# Antibody mutations against the pilin FimA

The target is the P pilus assembly protein FimA, a pilin from Yersiniaceae.

Target sequence: MWGSVAGRKAFELAFNQCPAGLASIGYSFAATTQVLDAANGVVAPNATSSAGGVGIQLLRGNNLPVTFGTVYLLDNYNSSAKANYRVPMQAGLFQVGNAVTAGTANTAITFTLNYK

Starting antibody Fv, numbered sequentially along each chain: VH: QVQLVQSGAEVKKPGSSVKVSCKASGGSISNYRIGWVRQAPGQGLEWVGSVNAAFNVPNYARKFQGRVTITADKSSNIAYMELTSLRFEDTAVYYCARGRKYNLFGILVPSFATLDVWGQGTTVTVSS VL: QSALTQPPSASGSPGQSVTISCTGTYNNIGNFDEVSWYQQHAGKVPKLMIFEVSKRPSGVPDRFSGSKSGNTASLTVSGLQAEDEADYYCSSVEAPTFAAVFGGGTKLTVL

Computed backbone of the complex, before any changes:
């Protein structure tokens, strides 16, 4: 069934050596495979994947799906000092067909930092 | 074959600080998460925090925010936990442990809560 | 007190099966596959028995199994042996900060 989710995994991005003195730091995501469900942050597995009927869902740490192209702000940016920051993220399998077949599901995501 | 060896037992007074070291041998910590878990006498396991050693970026349990500093020194292969403003209830065995890596859609990443290699523990006693 | 709720004790006779529950919320057990179980004998360090809900590290006997349904994870110990007498802890990652959270522990007694 479309929209079924199998167990999500936590990961984090690290933004190292971020400069002081900015108003904000933003970040955004771009898919490298087809976006199957933009509202739910779902992309297709890459060409070497073997699983069928699934996409890969990308979410922010707060359980909200990633909107590709949207600029998010680093919530805890401290403009007074150069520092490292973490951004919690999640990923999971998302059913995109009537049936799921076992196999691998892999992709890559590009992200962009915006200094203001 | 990776082993985590912690610094020795500490006896501290209330209001003081303790810094526990956790040295890895048989492998590098540089791409792992190192977690710190404590166990008070007769009590269960309590997560204190962790550090992603690749980026030296910590994550602390809310209870310890403001009193704990967790770091990793990749060049010496040692992680540290420092706890300040010690109280009697901080008496516990403090463990360091390494986060197991898992496959995230083709990429190996360190886990947040899956601790596969444990240090021997460091007893910290807070008494006056 | 504990973010994850376990029964404080469980028991069984040799050869029986015992199941230990670990109940959390959507933001930990329900959402994530990062659910682990640890065995701790008295005076010893914890040992990872189950990771990713149901996987066993090398060297852990297959009579230890894990599962979850909704917000509840379960550890089942079948063919119970005297050496299984220990404390058992569950853990999970918890959104949104990805703190690790532990259950309060279950003392398993072999009768």
């Amino acid at each position: 069934m479309w929209g079924s989710v199998a167990g999500r995994k936590a990961f984090e991005l690290a933004f190292n050596q971020c400069p002081a003195g900015l108003a904000s730091i933003g970040y955004s995501f771009a898919a490298t495979t087809q976006v199957l469900d933009a509202a739910n942050g779902v992309v297709a597995p890459n060409a070497t994947s073997s699983a069928g009927g699934v996409g890969i869902q990308l979410l922010r740490g707060n359980n909200l799906p990633v909107t590709f192209g949207t600029v998010y702000l680093l919530d805890n940016y401290n403009s007074s000092a150069k520092a490292n920051y973490r951004v919690p993220m999640q990923a999971g399998l998302f059913q995109v067909g009537n049936a799921v077949t076992a196999g691998t599901a892999n992709t890559a995501i590009t992200f962009t930092l915006n200094y203001k | 074959q990776v082993q985590l060896v912690q610094s020795g037992a500490e006896v501290k007074k209330p209001g003081s600080s303790v810094k526990v070291s956790c040295k890895a041998s048989g492998g590098s910590i540089s791409n792992y998460r190192i977690g710190w878990v404590r166990q008070a006498p007769g009590q269960g396991l309590e997560w204190v925090g962790s550090v992603n050693a690749a980026f030296n970026v910590p994550n602390y349990a809310r209870k310890f925010q403001g009193r704990v500093t967790i770091t990793a020194d990749k060049s010496s292969n040692i992680a540290y936990m420092e706890l300040t403003s010690l109280r009697f209830e901080d008496t516990a065995v403090y463990y360091c442990a390494r986060g197991r890596k898992y496959n995230l859609f083709g990429i190996l990443v360190p886990s947040f809560a899956t601790l596969d290699v444990w240090g021997q523990g460091t007893t910290v006693t807070v008494s006056s | 007190q504990s973010a994850l709720t376990q029964p404080p004790s469980a028991s069984g006779s040799p050869g029986q099966s015992v199941t230990i529950s670990c109940t959390g919320t959507y933001n930990n057990i329900g959402n994530f596959d990062e659910v682990s179980w640890y065995q701790q004998h008295a005076g010893k360090v914890p040992k990872l028995m189950i990771f990713e809900v149901s996987k066993r590290p090398s060297g852990v006997p297959d009579r230890f199994s894990g599962s979850k349904s909704g917000n509840t994870a379960s550890l089942t110990v079948s063919g119970l042996q005297a050496e299984d007498e220990a404390d058992y802890y569950c853990s999970s990652v918890e959104a949104p900060t990805f703190a690790a959270v532990f259950g309060g522990g279950t003392k398993l007694t072999v009768l």

All structures and outcomes are predictions, obtained by scoring modelled interfaces rather than by measurement.

## Heavy-chain Glu58

Glutamate in place of heavy-chain Pro58 leaves predicted affinity about the same. Both residues only graze target Arg86, and the new charge forms no salt bridge. The starting design stays.

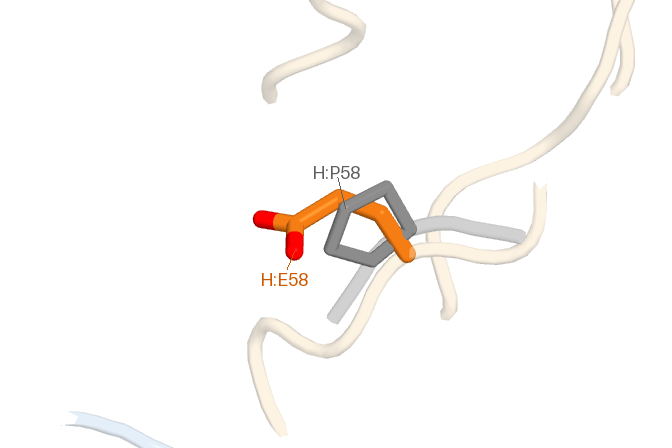
Glutamate (orange) in place of heavy-chain Pro58 (gray), with no target residue (blue in other close-ups) near enough to draw. Dashes in these pictures mark polar contacts in a single prediction; only those that persist from model to model count as bonds in the text.

## Light-chain Ser26

With serine in place of light-chain Tyr26, the candidate is about level by the score and is set aside. The tyrosine's hydrogen bond to target Arg8 disappears, as do those from light-chain Asn31 to target Arg8, Asn63 and Gln90, suggesting that this network is dispensable.

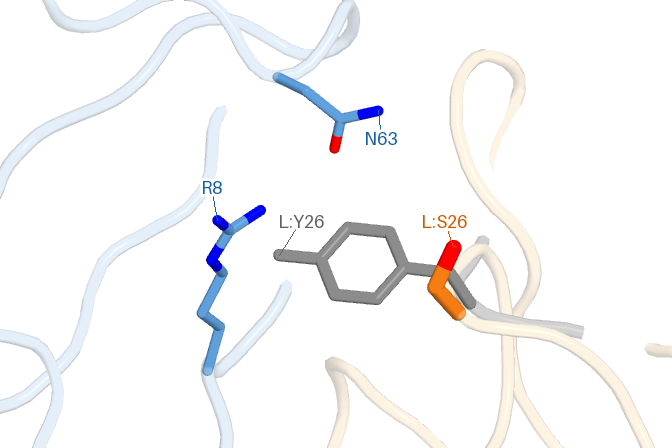
Serine in place of light-chain Tyr26, with target Arg8 and Asn63.

## Heavy-chain Gln59

Glutamine in place of heavy-chain Asn59 hardly changes predicted affinity and is not kept. The longer amide rests against target Arg86, as the shorter one does.

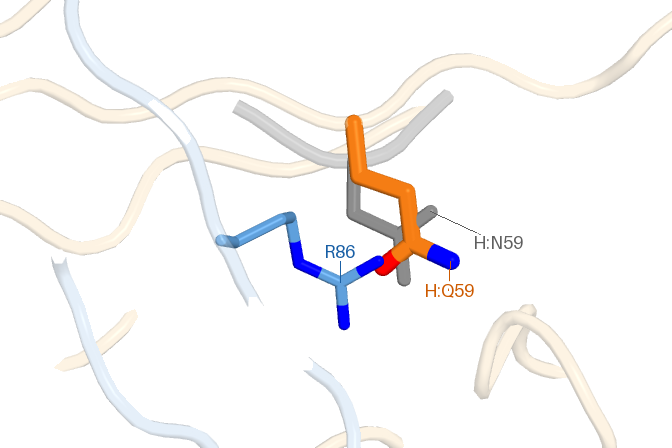
Glutamine in place of heavy-chain Asn59, with target Arg86.

## Light-chain Ile33

Isoleucine in place of light-chain Asp33 increases predicted affinity, giving the best design so far. It preserves the contact with target Gly7 and the backbone hydrogen bond to target Arg8, and also reaches target Lys9, which gains a hydrogen bond from the backbone of heavy-chain Asn103. Covering the lysine's hydrocarbon stem may help.

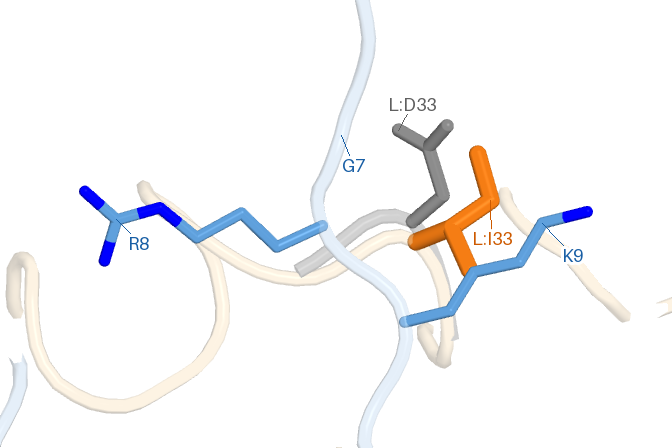
Isoleucine in place of light-chain Asp33, with target Gly7, Arg8 and Lys9.

## Heavy-chain Arg102

Arginine in place of heavy-chain Tyr102 is far inferior by the score and is dropped. Tyrosine lies against target Lys9 and hydrogen-bonds to the backbone of target Ala10. The candidate cannot be placed reliably, so repulsion between arginine and lysine is only a possible explanation.

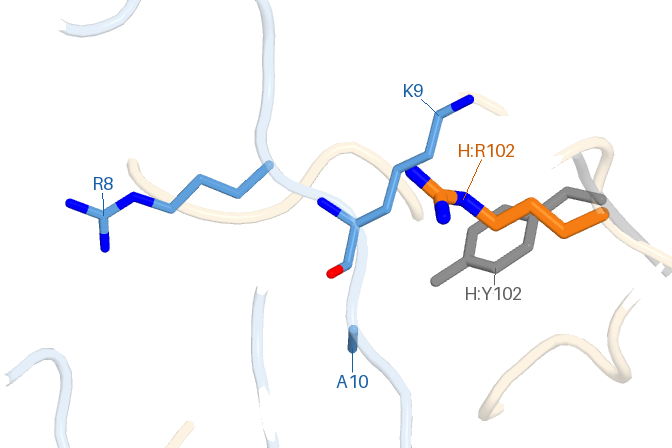
Arginine in place of heavy-chain Tyr102, overlaid on the earlier pose, with target Arg8, Lys9 and Ala10.

## Heavy-chain Gln55 and His59

This candidate puts glutamine in place of heavy-chain Phe55 and histidine in place of heavy-chain Asn59, and predicted affinity holds steady. Glutamine still touches target Ala14 but loses the phenylalanine's contacts with Asn16 and Asn84, while histidine adds packing against target Arg86. Neither mutation is adopted here.

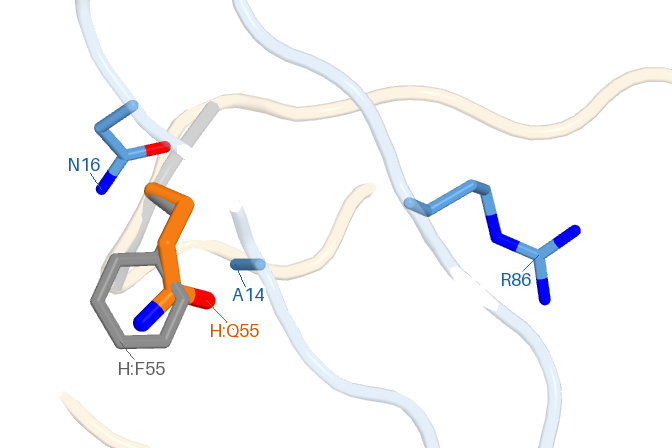
Glutamine in place of heavy-chain Phe55, with target Ala14, Asn16 and Arg86.

## Heavy-chain Asp103 and Tyr105

With aspartate in place of heavy-chain Asn103 and tyrosine in place of heavy-chain Phe105, the modelled interaction gets weaker, and the pair is discarded. Position 103 loses its backbone hydrogen bond to target Lys9, and position 105 leaves the target patch of Ile56, Ala91, Gly92 and Leu93. A hydroxyl may suit this nonpolar surface poorly, though either mutation could be responsible.

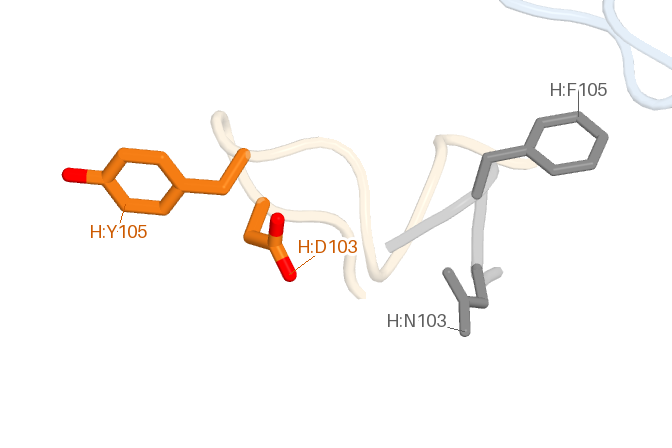
Aspartate in place of heavy-chain Asn103 and tyrosine in place of Phe105, with the old binder overlaid on the new pose.

## Light-chain Thr98

Threonine in place of light-chain Phe98 scores about the same and is not retained. The ring covers target Ala10, Pro88, Met89 and Gln90. Threonine keeps only Pro88, but a new hydrogen bond to target Arg86 may compensate.

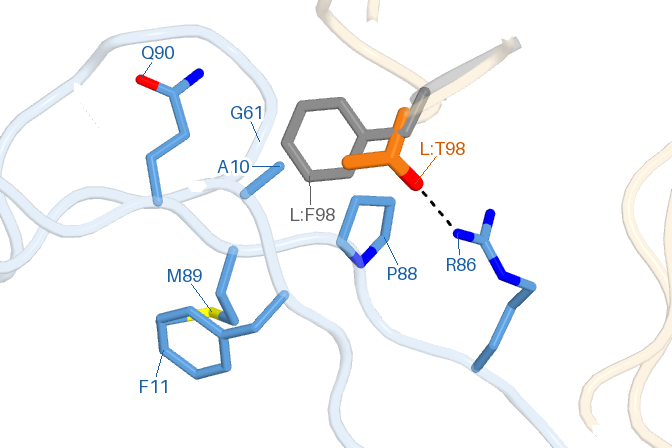
Threonine in place of light-chain Phe98, with target Ala10, Arg86, Pro88, Met89 and Gln90.

## Heavy-chain Glu58 and light-chain Asn98

Glutamate in place of heavy-chain Pro58, together with asparagine in place of light-chain Phe98, strengthens the modelled interaction. Both carry forward. Asparagine keeps the ring's packing against target Ala10 and Pro88 and adds hydrogen bonds to the backbone of target Phe11 and Met89. Glutamate merely brushes target Arg86 and makes little difference in the starting design, so the amide is the likelier contributor, although it is not tested alone.

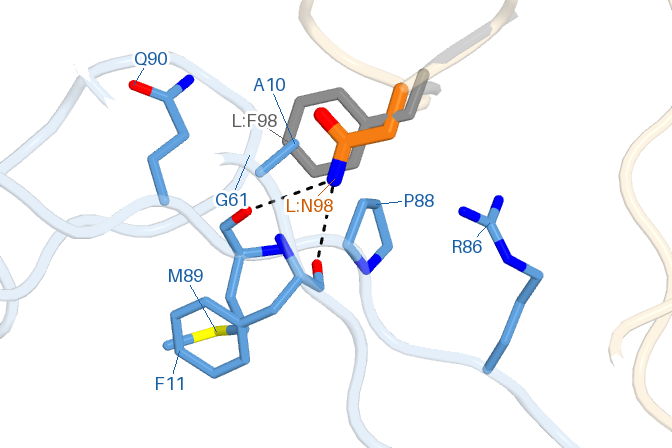
Asparagine in place of light-chain Phe98, with target Ala10, Phe11, Pro88 and Met89.

## Heavy-chain Trp55 and light-chain Ile26, Gln27 and His97

Tryptophan in place of heavy-chain Phe55 accompanies three light-chain mutations: isoleucine in place of Tyr26, glutamine in place of Asn27 and histidine in place of Thr97. Predicted affinity is essentially unchanged, and none is kept. Contacts with target Ala14, Asn16, Asn63 and Arg86 persist, perhaps partly because positions 55 and 97 hydrogen-bond through their backbones.

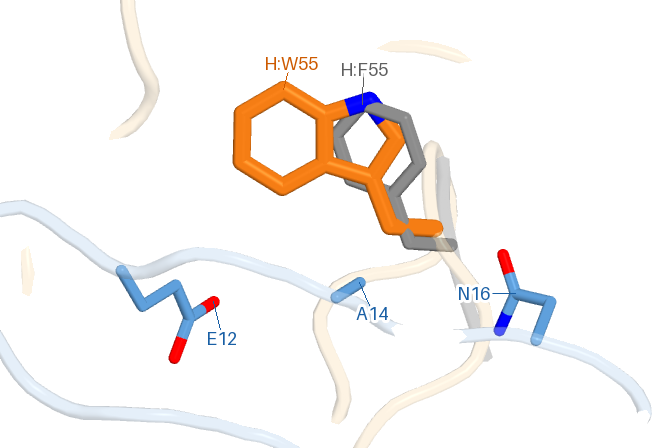
Tryptophan in place of heavy-chain Phe55, with target Glu12, Ala14 and Asn16.

## Heavy-chain Arg105 and light-chain Gln31

With arginine in place of heavy-chain Phe105 and glutamine in place of light-chain Asn31, predicted affinity decreases sharply, and both are dropped. Phenylalanine covers the patch around target Ile56 and asparagine holds target Arg8, but the candidate yields no trustworthy pose for comparison. Putting charge on a nonpolar patch is a plausible, unproven cause.

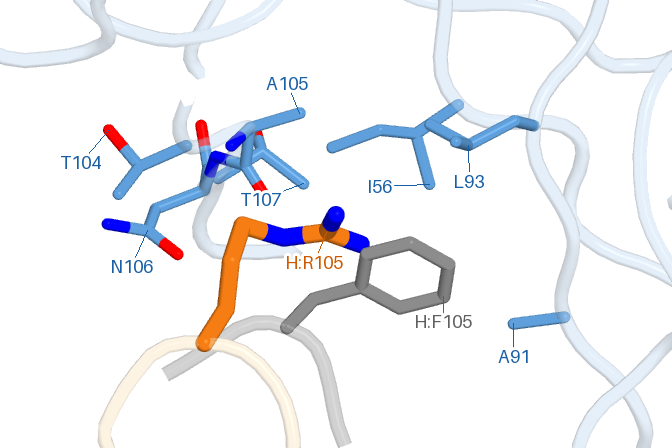
Arginine in place of heavy-chain Phe105, overlaid on the earlier pose, with target Ile56, Ala91 and Leu93.

## Light-chain Gln31, Asp32, Glu33 and Val96

The light chain takes glutamine in place of Asn31, aspartate in place of Phe32, glutamate in place of Ile33 and valine in place of Pro96. This candidate is far inferior by the score, so the best design so far stands. Positions 31 and 33 keep their backbone bonds to target Arg8, but the phenylalanine's packing against target Arg8, Ala10 and Gln90 largely vanishes, and valine only skims target Asn62. Light-chain Val93 and Asn98 also lose target Ala10. Uncovering that alanine may be costly, though no single mutation can be blamed.

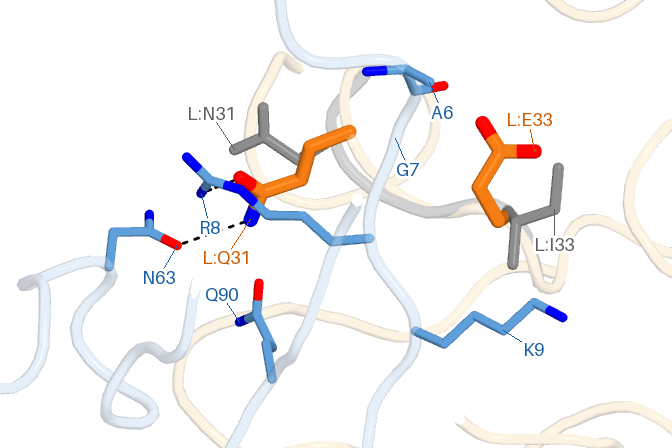
Glutamine in place of light-chain Asn31 and glutamate in place of Ile33, with target Gly7, Arg8, Lys9 and Asn63.

## Heavy-chain Gln55, Ile105 and Ser110 and light-chain Asp33

The heavy chain takes glutamine in place of Phe55, isoleucine in place of Phe105 and serine in place of Pro110, while aspartate returns in place of light-chain Ile33. Predicted affinity increases, and all four enter the best design so far.

Heavy-chain Ile105 covers less of the patch than phenylalanine, retaining target Ile56 and Ala91, but gains a backbone hydrogen bond with target Thr107. Heavy-chain Leu104 now reaches Ala91 too. Glutamine preserves the contacts at position 55, serine makes no lasting contact, and aspartate trades target Lys9 for a hydrogen bond to the backbone of target Gly7. A better-seated heavy-chain loop could explain the gain, but the mutations' effects are not separated.

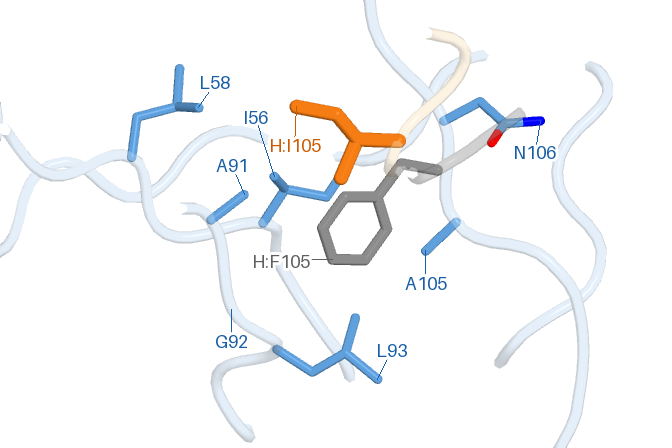
Isoleucine in place of heavy-chain Phe105, with target Ile56, Ala91, Gly92 and Leu93.

## Heavy-chain Tyr52 and Leu105

Tyrosine in place of heavy-chain Asn52 and leucine in place of heavy-chain Ile105 weaken the modelled interaction and are discarded. Tyrosine loses the asparagine's hydrogen bond to target Glu12, while leucine keeps target Ile56 but loses Ala91 and Thr107. Either loss could matter.

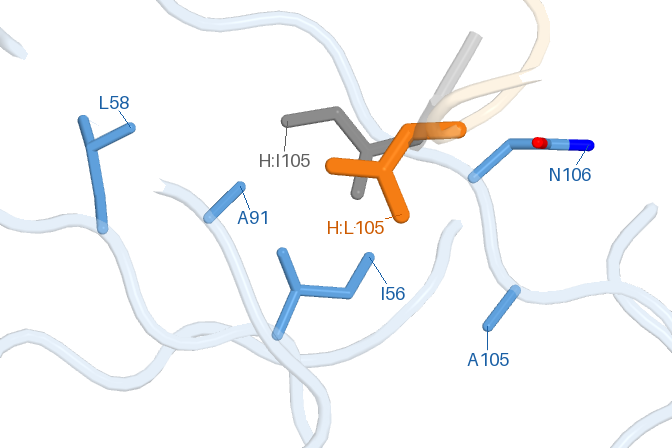
Leucine in place of heavy-chain Ile105, with target Ile56, Leu58 and Ala91.

## The resulting design

The overall best design carries heavy-chain Gln55, Glu58, Ile105 and Ser110 and light-chain Asn98, and is far superior to the start by the score.

Final sequence: VH: QVQLVQSGAEVKKPGSSVKVSCKASGGSISNYRIGWVRQAPGQGLEWVGSVNAAQNVENYARKFQGRVTITADKSSNIAYMELTSLRFEDTAVYYCARGRKYNLIGILVSSFATLDVWGQGTTVTVSS VL: QSALTQPPSASGSPGQSVTISCTGTYNNIGNFDEVSWYQQHAGKVPKLMIFEVSKRPSGVPDRFSGSKSGNTASLTVSGLQAEDEADYYCSSVEAPTNAAVFGGGTKLTVL

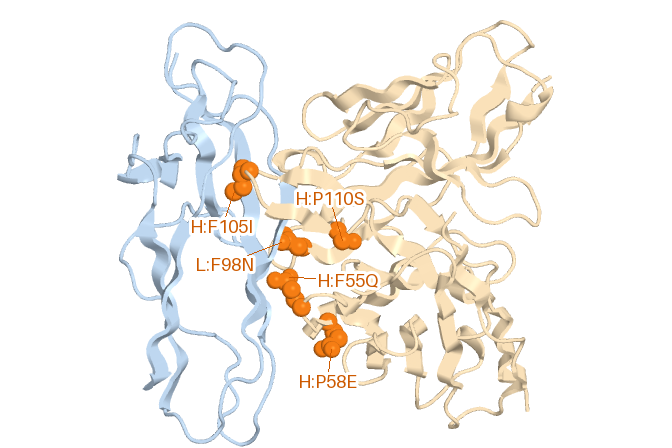
The final complex, with the target pale blue, the binder pale orange and side chains that differ from the start as orange spheres.

## What FimA wants from a binder

The predictions favor aromatic residues along target Lys9 to Glu12, supplied by heavy-chain Tyr102 and Phe112 and light-chain Phe32. Heavy-chain Arg33 and Asn52 give target Glu12 a salt bridge and a hydrogen bond. The preferred designs also have a nonpolar residue at heavy-chain 105, isoleucine in the best, and a small amide at light-chain 98 that reaches the target's backbone. Heavy-chain 55 and 59 and light-chain 26 appear tolerant.

The predictions disfavor arginine at heavy-chain 102. On the less certain evidence of combined mutations, they also argue against charged or hydroxyl-bearing residues at heavy-chain 105, a bulky ring at heavy-chain 52 and an acid at light-chain 32.